# Tuning a helical minibinder against a PBP superfamily protein

The target is a PBP superfamily domain-containing protein from Gammaproteobacteria.

Target sequence: MLAVVLWCCTVKSAAASTVVVNNSVVLDKLTSAQLRSIFTMRQIQWPDGSPIYVVVLPDDSAEHQRFSREQLRLFPYQLTNIWDRQSFSGTASRPWLAKDQAHMMELLRTTPGSIGYVEQYQADPAVKEVRIE

Starting design: SERERIKREIYRLMRIAAEEADELSDEELIEILEEIERLAQRLAELTVTPEESEEWIDILFAYNDVAEEIEEKIERRRQ

The 79-residue binder meets the target mainly through its third helix. Binder residues W56, I57 and L60 gather around target I82, while binder F61 rests against target R36 and L74. Acidic side chains flank this hydrophobic center: binder E54 and D58 pair with target R42, and binder E68 with target R73. From the second helix, E37 and the backbone of A44 hydrogen-bond to target Y77 and R85, respectively.

All structures and effects described here come from computation, not from experiment. Each variant is built on and compared with the best design so far, called the parent.

1. With E54Q, predicted affinity decreases. Binder E54 forms a salt bridge with target R42, and its neutral replacement leaves the binder without a reliable placement. The charge pair may matter in this parent, which is kept.

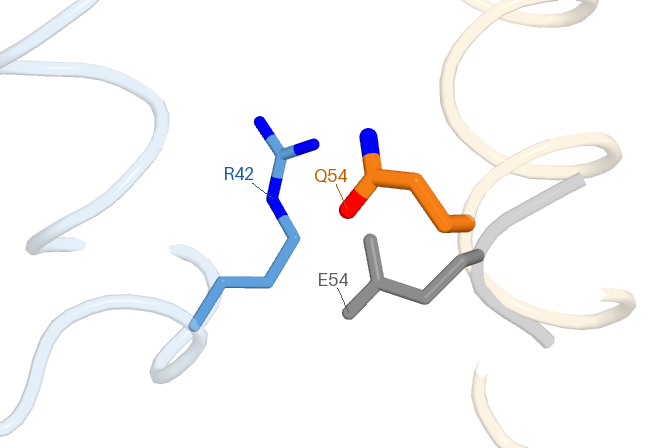
E54Q beside target R42, with the old side chain in gray, the new one in orange and target residues in blue. The close-ups each come from a single predicted structure, whose polar contacts are dashed; the text goes by what most predictions agree on, which may be fewer bonds.

2. F61W+E68D is inferior by the score and is dropped. It enlarges the ring lying against target R36 and L74 and shortens the acid paired with target R73. No dependable structure emerges, so neither crowding nor lost reach can be singled out.

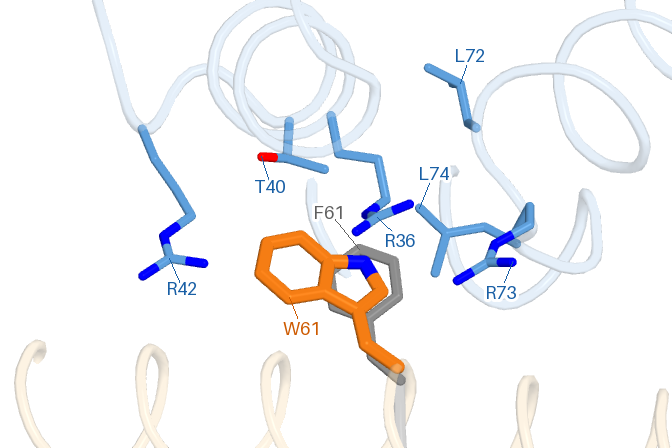
F61W among target R36, T40, R73 and L74.

3. For S53T+E54Q, predicted affinity is higher. Binder Q54 trades the salt bridge for hydrogen bonds to target R42 and Q86, while T53 grazes target R85 as well as Q86. Elsewhere, binder F61 reaches target T40 and binder D65 pairs with target R36. Since E54Q alone is unfavorable, S53T makes the difference, perhaps by adjusting how the helix sits. This becomes the parent.

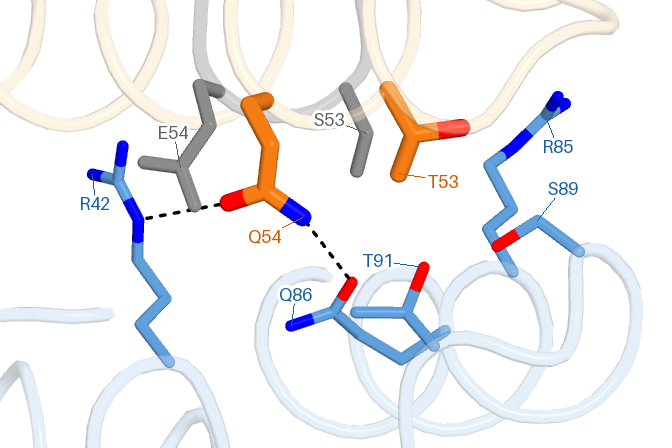
S53T+E54Q near target R42, R85 and Q86.

4. F61D is predicted to destabilize the complex severely and is discarded. The parent's ring covers target R36, T40 and L74; with aspartate, the binder cannot be placed with confidence. Even beside an arginine, this site seems to need nonpolar surface more than negative charge.

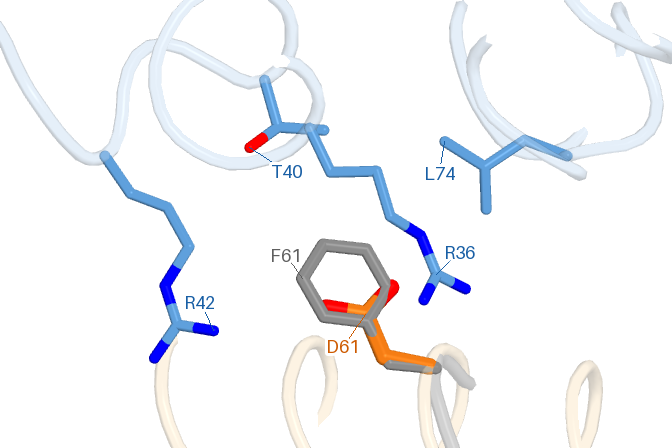
F61D laid onto the parent's pose, with target R36, T40, R42 and L74.

5. The predicted effect of E37H+E68A is positive, and both substitutions carry forward. Binder H37 only brushes target L2 and Y77, giving up the hydrogen bond to Y77, and A68 loses the salt bridge to target R73. Binder E71 gains contact with target W7, but these changes do not clearly explain the improvement.

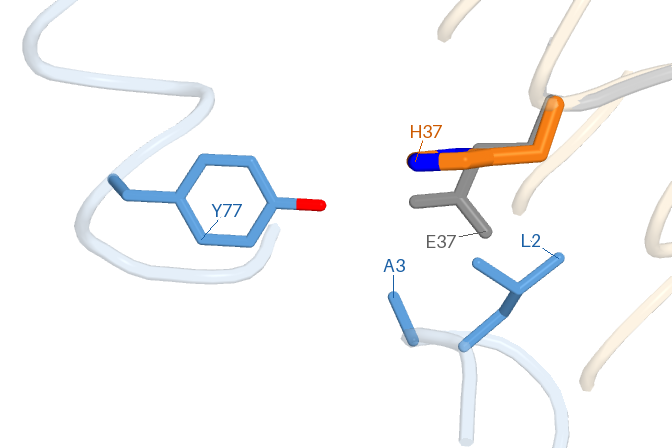
E37H near target L2, A3 and Y77, with the old binder laid onto the new pose.

6. Predicted affinity is far lower with I57L+E71Q, so the parent stays. Binder I57 normally nestles against target R42 and I82, while E71 touches target W7 and C8 and hydrogen-bonds to the C8 backbone. The variant's pose is uncertain, and either the altered branching or the lost charge could be responsible.

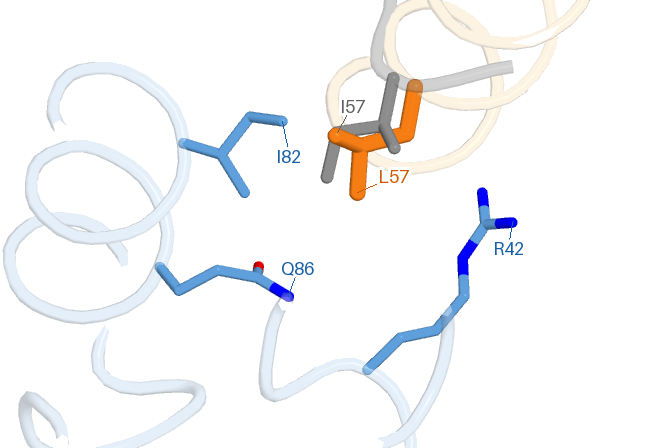
I57L beside target R42, I82 and Q86.

7. A44G+F61A has a negative predicted effect and is not kept. Binder G44 retains the backbone hydrogen bond to target R85, but A61 meets target R36 and R73 in place of R36, T40 and L74. The binder shifts: its I57 reaches target R36 and T40, and its W56 leaves target N81 and I82. It may be sliding into the space the ring vacates, though glycine could also loosen the second helix.

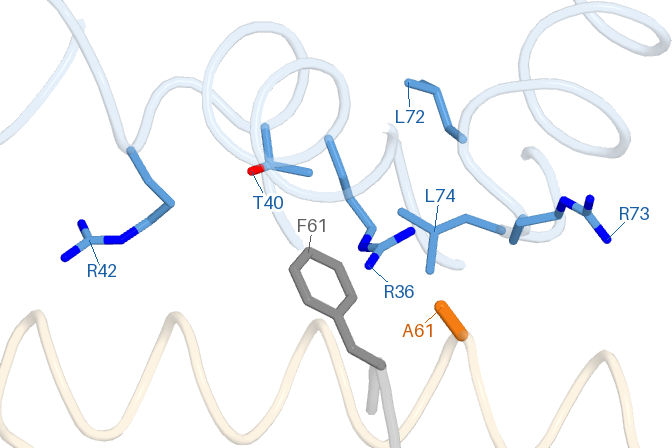
F61A among target R36, T40, R73 and L74.

8. With L60Y, predicted affinity decreases sharply, leaving the parent in place. Binder L60 sits against target I82, and the tyrosine variant has no trustworthy pose. A longer, rigid side chain with a polar tip probably fits this hydrophobic spot poorly.

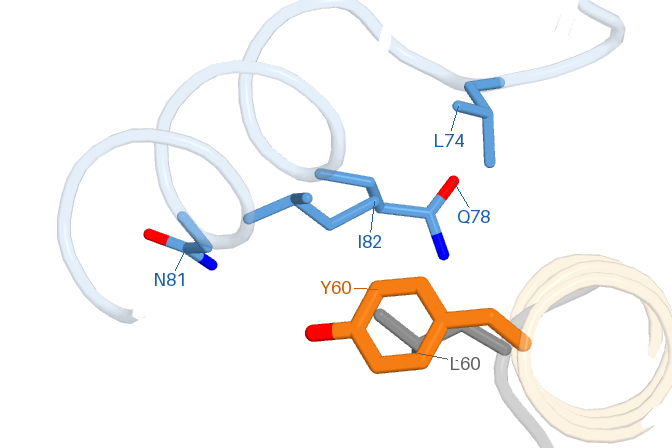
L60Y near target L74, Q78, N81 and I82.

9. By the score, L33I+N64S is inferior, and it is set aside. Binder residue 33 moves its contact from target V4 to V5. Binder S64 still bonds to the backbone of target R73 but loses asparagine's hydrogen bond to target Q78. Serine's shorter reach is a plausible cost, although it is not tested alone.

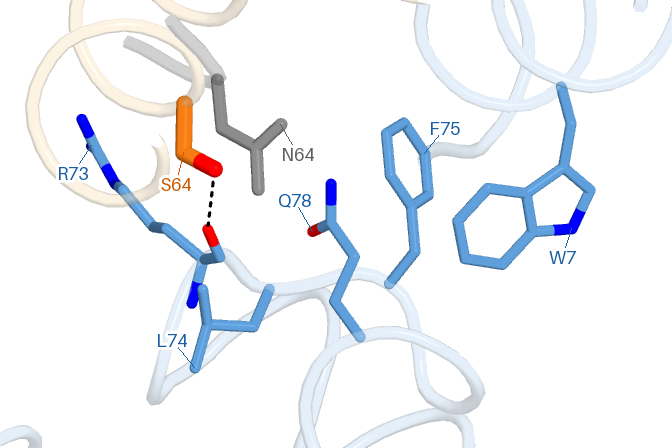
N64S near target R73, L74, F75 and Q78.

10. A44F is predicted to stabilize the complex. The backbone hydrogen bond to target R85 remains, and the new ring lies against target N81 and R85, probably covering surface that alanine cannot reach. Binder H37 also gains a hydrogen bond to target Y77, and binder D65 a salt bridge to target R73, while binder N64 loses its bond to the R73 backbone. This is the new parent.

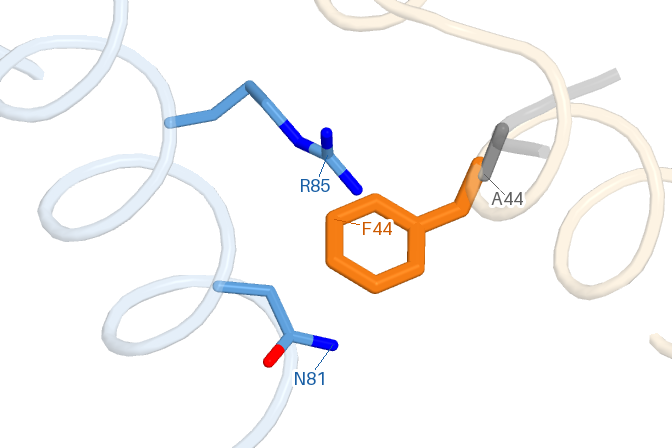
A44F beside target N81 and R85.

11. For F44W+F61M, the predicted effect is strongly negative, and neither is retained. A bulkier ring faces target N81 and R85, while a flexible chain replaces the ring on target R36, T40 and L74. Without a reliable pose, their contributions remain unclear.

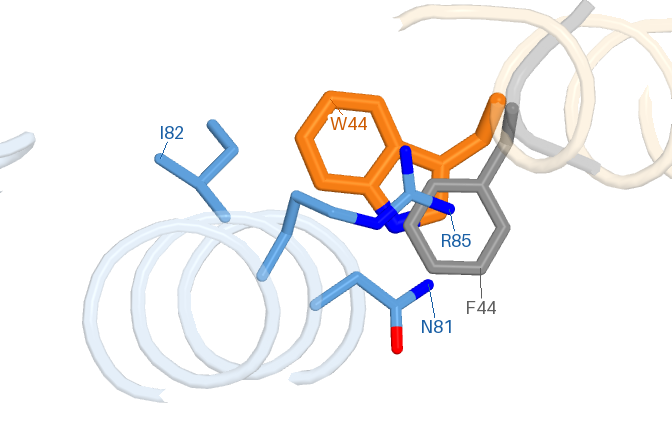
F44W beside target N81, I82 and R85.

12. I6V+F44Y is superior by the score and becomes the parent. Binder position 6, in the first helix, has no consistent target contact before or after. Binder Y44 keeps the packing against target N81 and R85 and the backbone bond to R85. Its hydroxyl may suit these polar surroundings, but the contacts do not reveal which substitution helps.

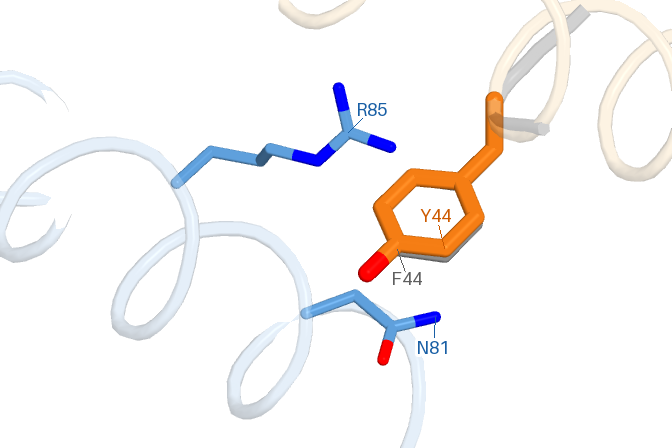
F44Y beside target N81 and R85, with the old binder laid onto the new pose.

13. Q54Y+W56F gives much lower predicted affinity and is dropped. Binder Y54 leans on target R42 but lacks glutamine's hydrogen bonds to R42 and Q86. Binder F56 holds none of tryptophan's contacts with target N81, I82 and R85. Both the missing bonds and the smaller ring could contribute.

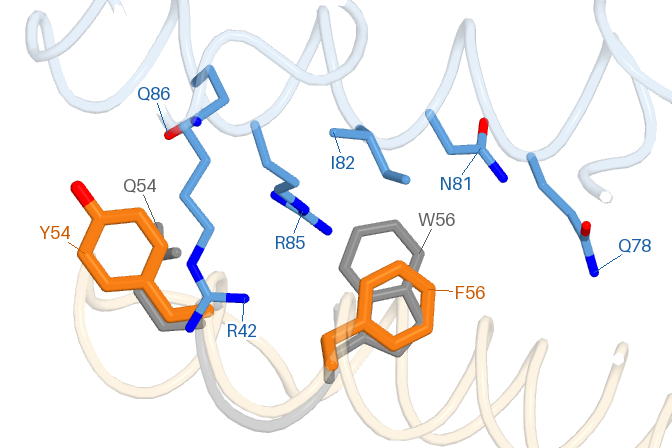
Q54Y+W56F near target R42, N81, I82, R85 and Q86.

14. T53W is predicted to destabilize the complex greatly, so threonine stays. Where threonine only skims target R85 and Q86, tryptophan presses against both and I82, and hydrogen-bonds to Q86. However, the binder shifts and its H37 loses target F75 and Y77. The added bulk seems to win local contacts at the expense of the overall fit.

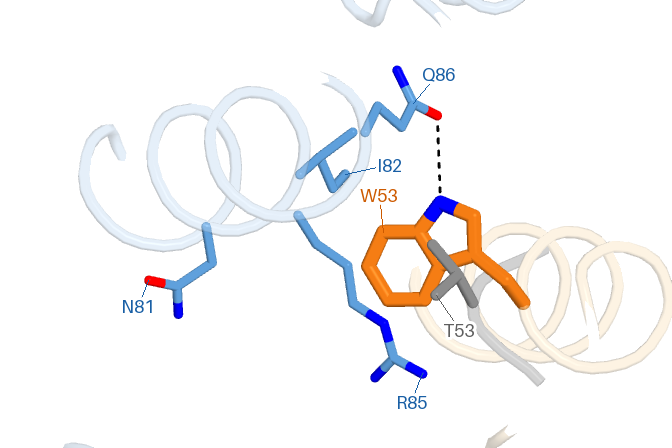
T53W among target N81, I82, R85 and Q86.

15. Predicted affinity decreases with E34K+F61L, and the parent is retained. Binder E34 hydrogen-bonds to the backbone of target L2, whereas lysine finds no lasting partner. Binder L61 keeps target R36 and L74 but no longer reaches T40. Either loss could account for the result.

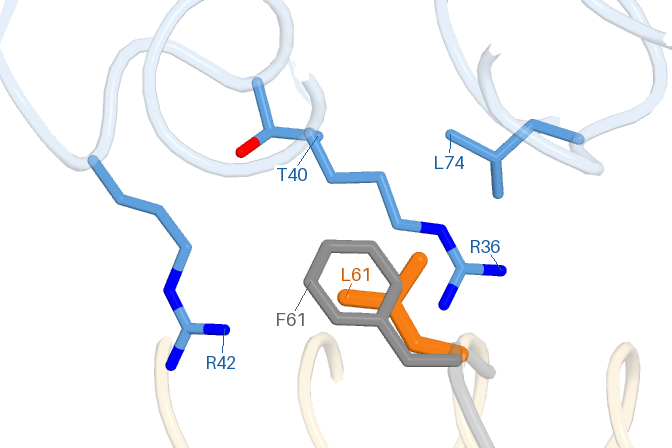
F61L among target R36, T40, R42 and L74.

16. I57L+E71W is far inferior by the score and is discarded. Binder L57 still meets target R42 and I82. Binder W71 extends the contact with target C8 to V4 and W7, and bonds to the V4 backbone. These contacts do not explain the drop. I57L also appears in variant 6, but position 71 changes both times.

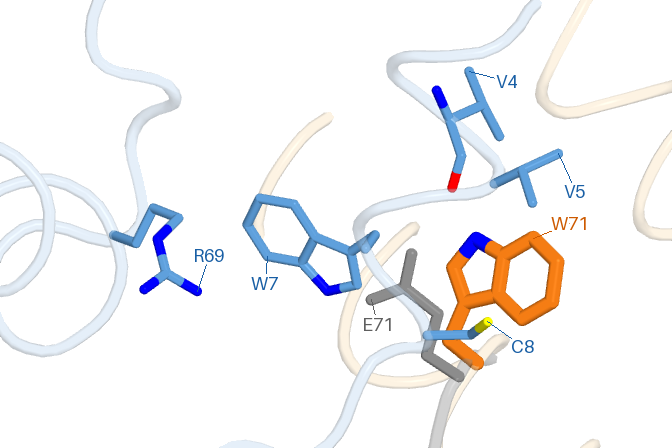
E71W near target V4, W7, C8 and R69.

17. With Y44P+R78K, predicted affinity is much lower, and the parent stands. Binder position 78 has no persistent target contact in either form. Binder P44 keeps the backbone bond to target R85 but loses the ring's packing against N81 and R85. Proline also tends to disrupt helices, making it the likelier cause.

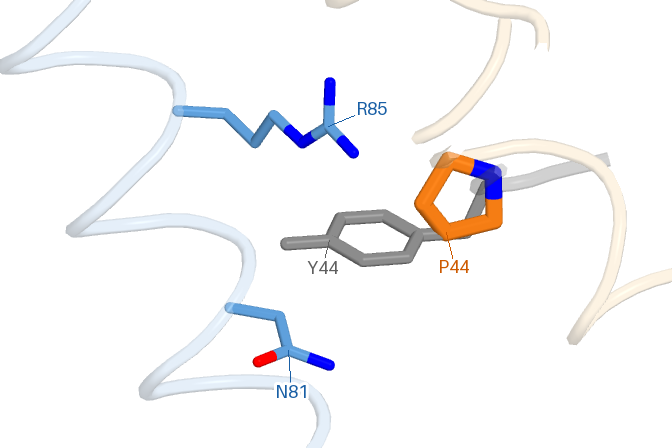
Y44P beside target N81 and R85.

The best design is variant 12, which carries I6V+E37H+A44Y+S53T+E54Q+E68A. Its interface is modelled with confidence, and its predicted affinity is far higher than that of the starting design.

Final design: SERERVKREIYRLMRIAAEEADELSDEELIEILEEIHRLAQRLYELTVTPEETQEWIDILFAYNDVAAEIEEKIERRRQ

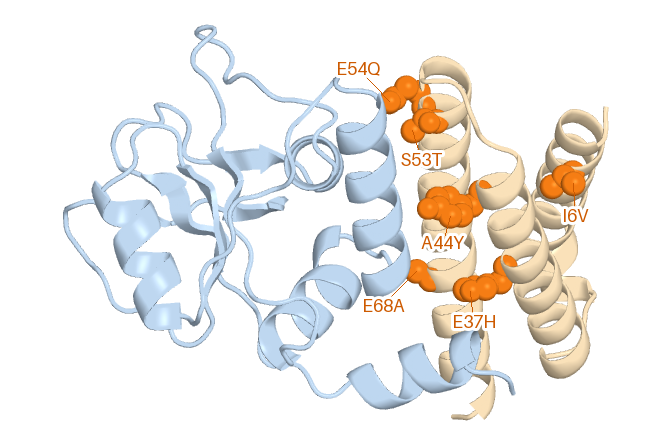
The final complex, with the target in pale blue, the binder in pale orange and side chains that differ from the start as orange spheres.

For this target, the predictions favor a closely fitted hydrophobic center: binder W56, I57 and L60 around target I82, and binder F61 across target R36, T40 and L74. Every variant replacing F61 fares worse, although only F61D is tested alone. At binder position 44, phenylalanine or tyrosine extends the packing over target N81 and R85.

Around that center, the favored design supplies polar partners: binder D58 for target R42, D65 for target R36 and R73, Q54 (together with T53) for target R42 and Q86, and N64 for target Q78. Binder H37 engages target F75 and Y77, while binder E34 and E71 reach the target's N-terminal segment. Not every salt bridge is needed, since those from binder positions 54 and 68 are gone. The predictions argue against a bulky ring at binder position 53 or 60 and an acid at 61, and, less directly, against proline at 44, a smaller ring at 56 or leucine at 57.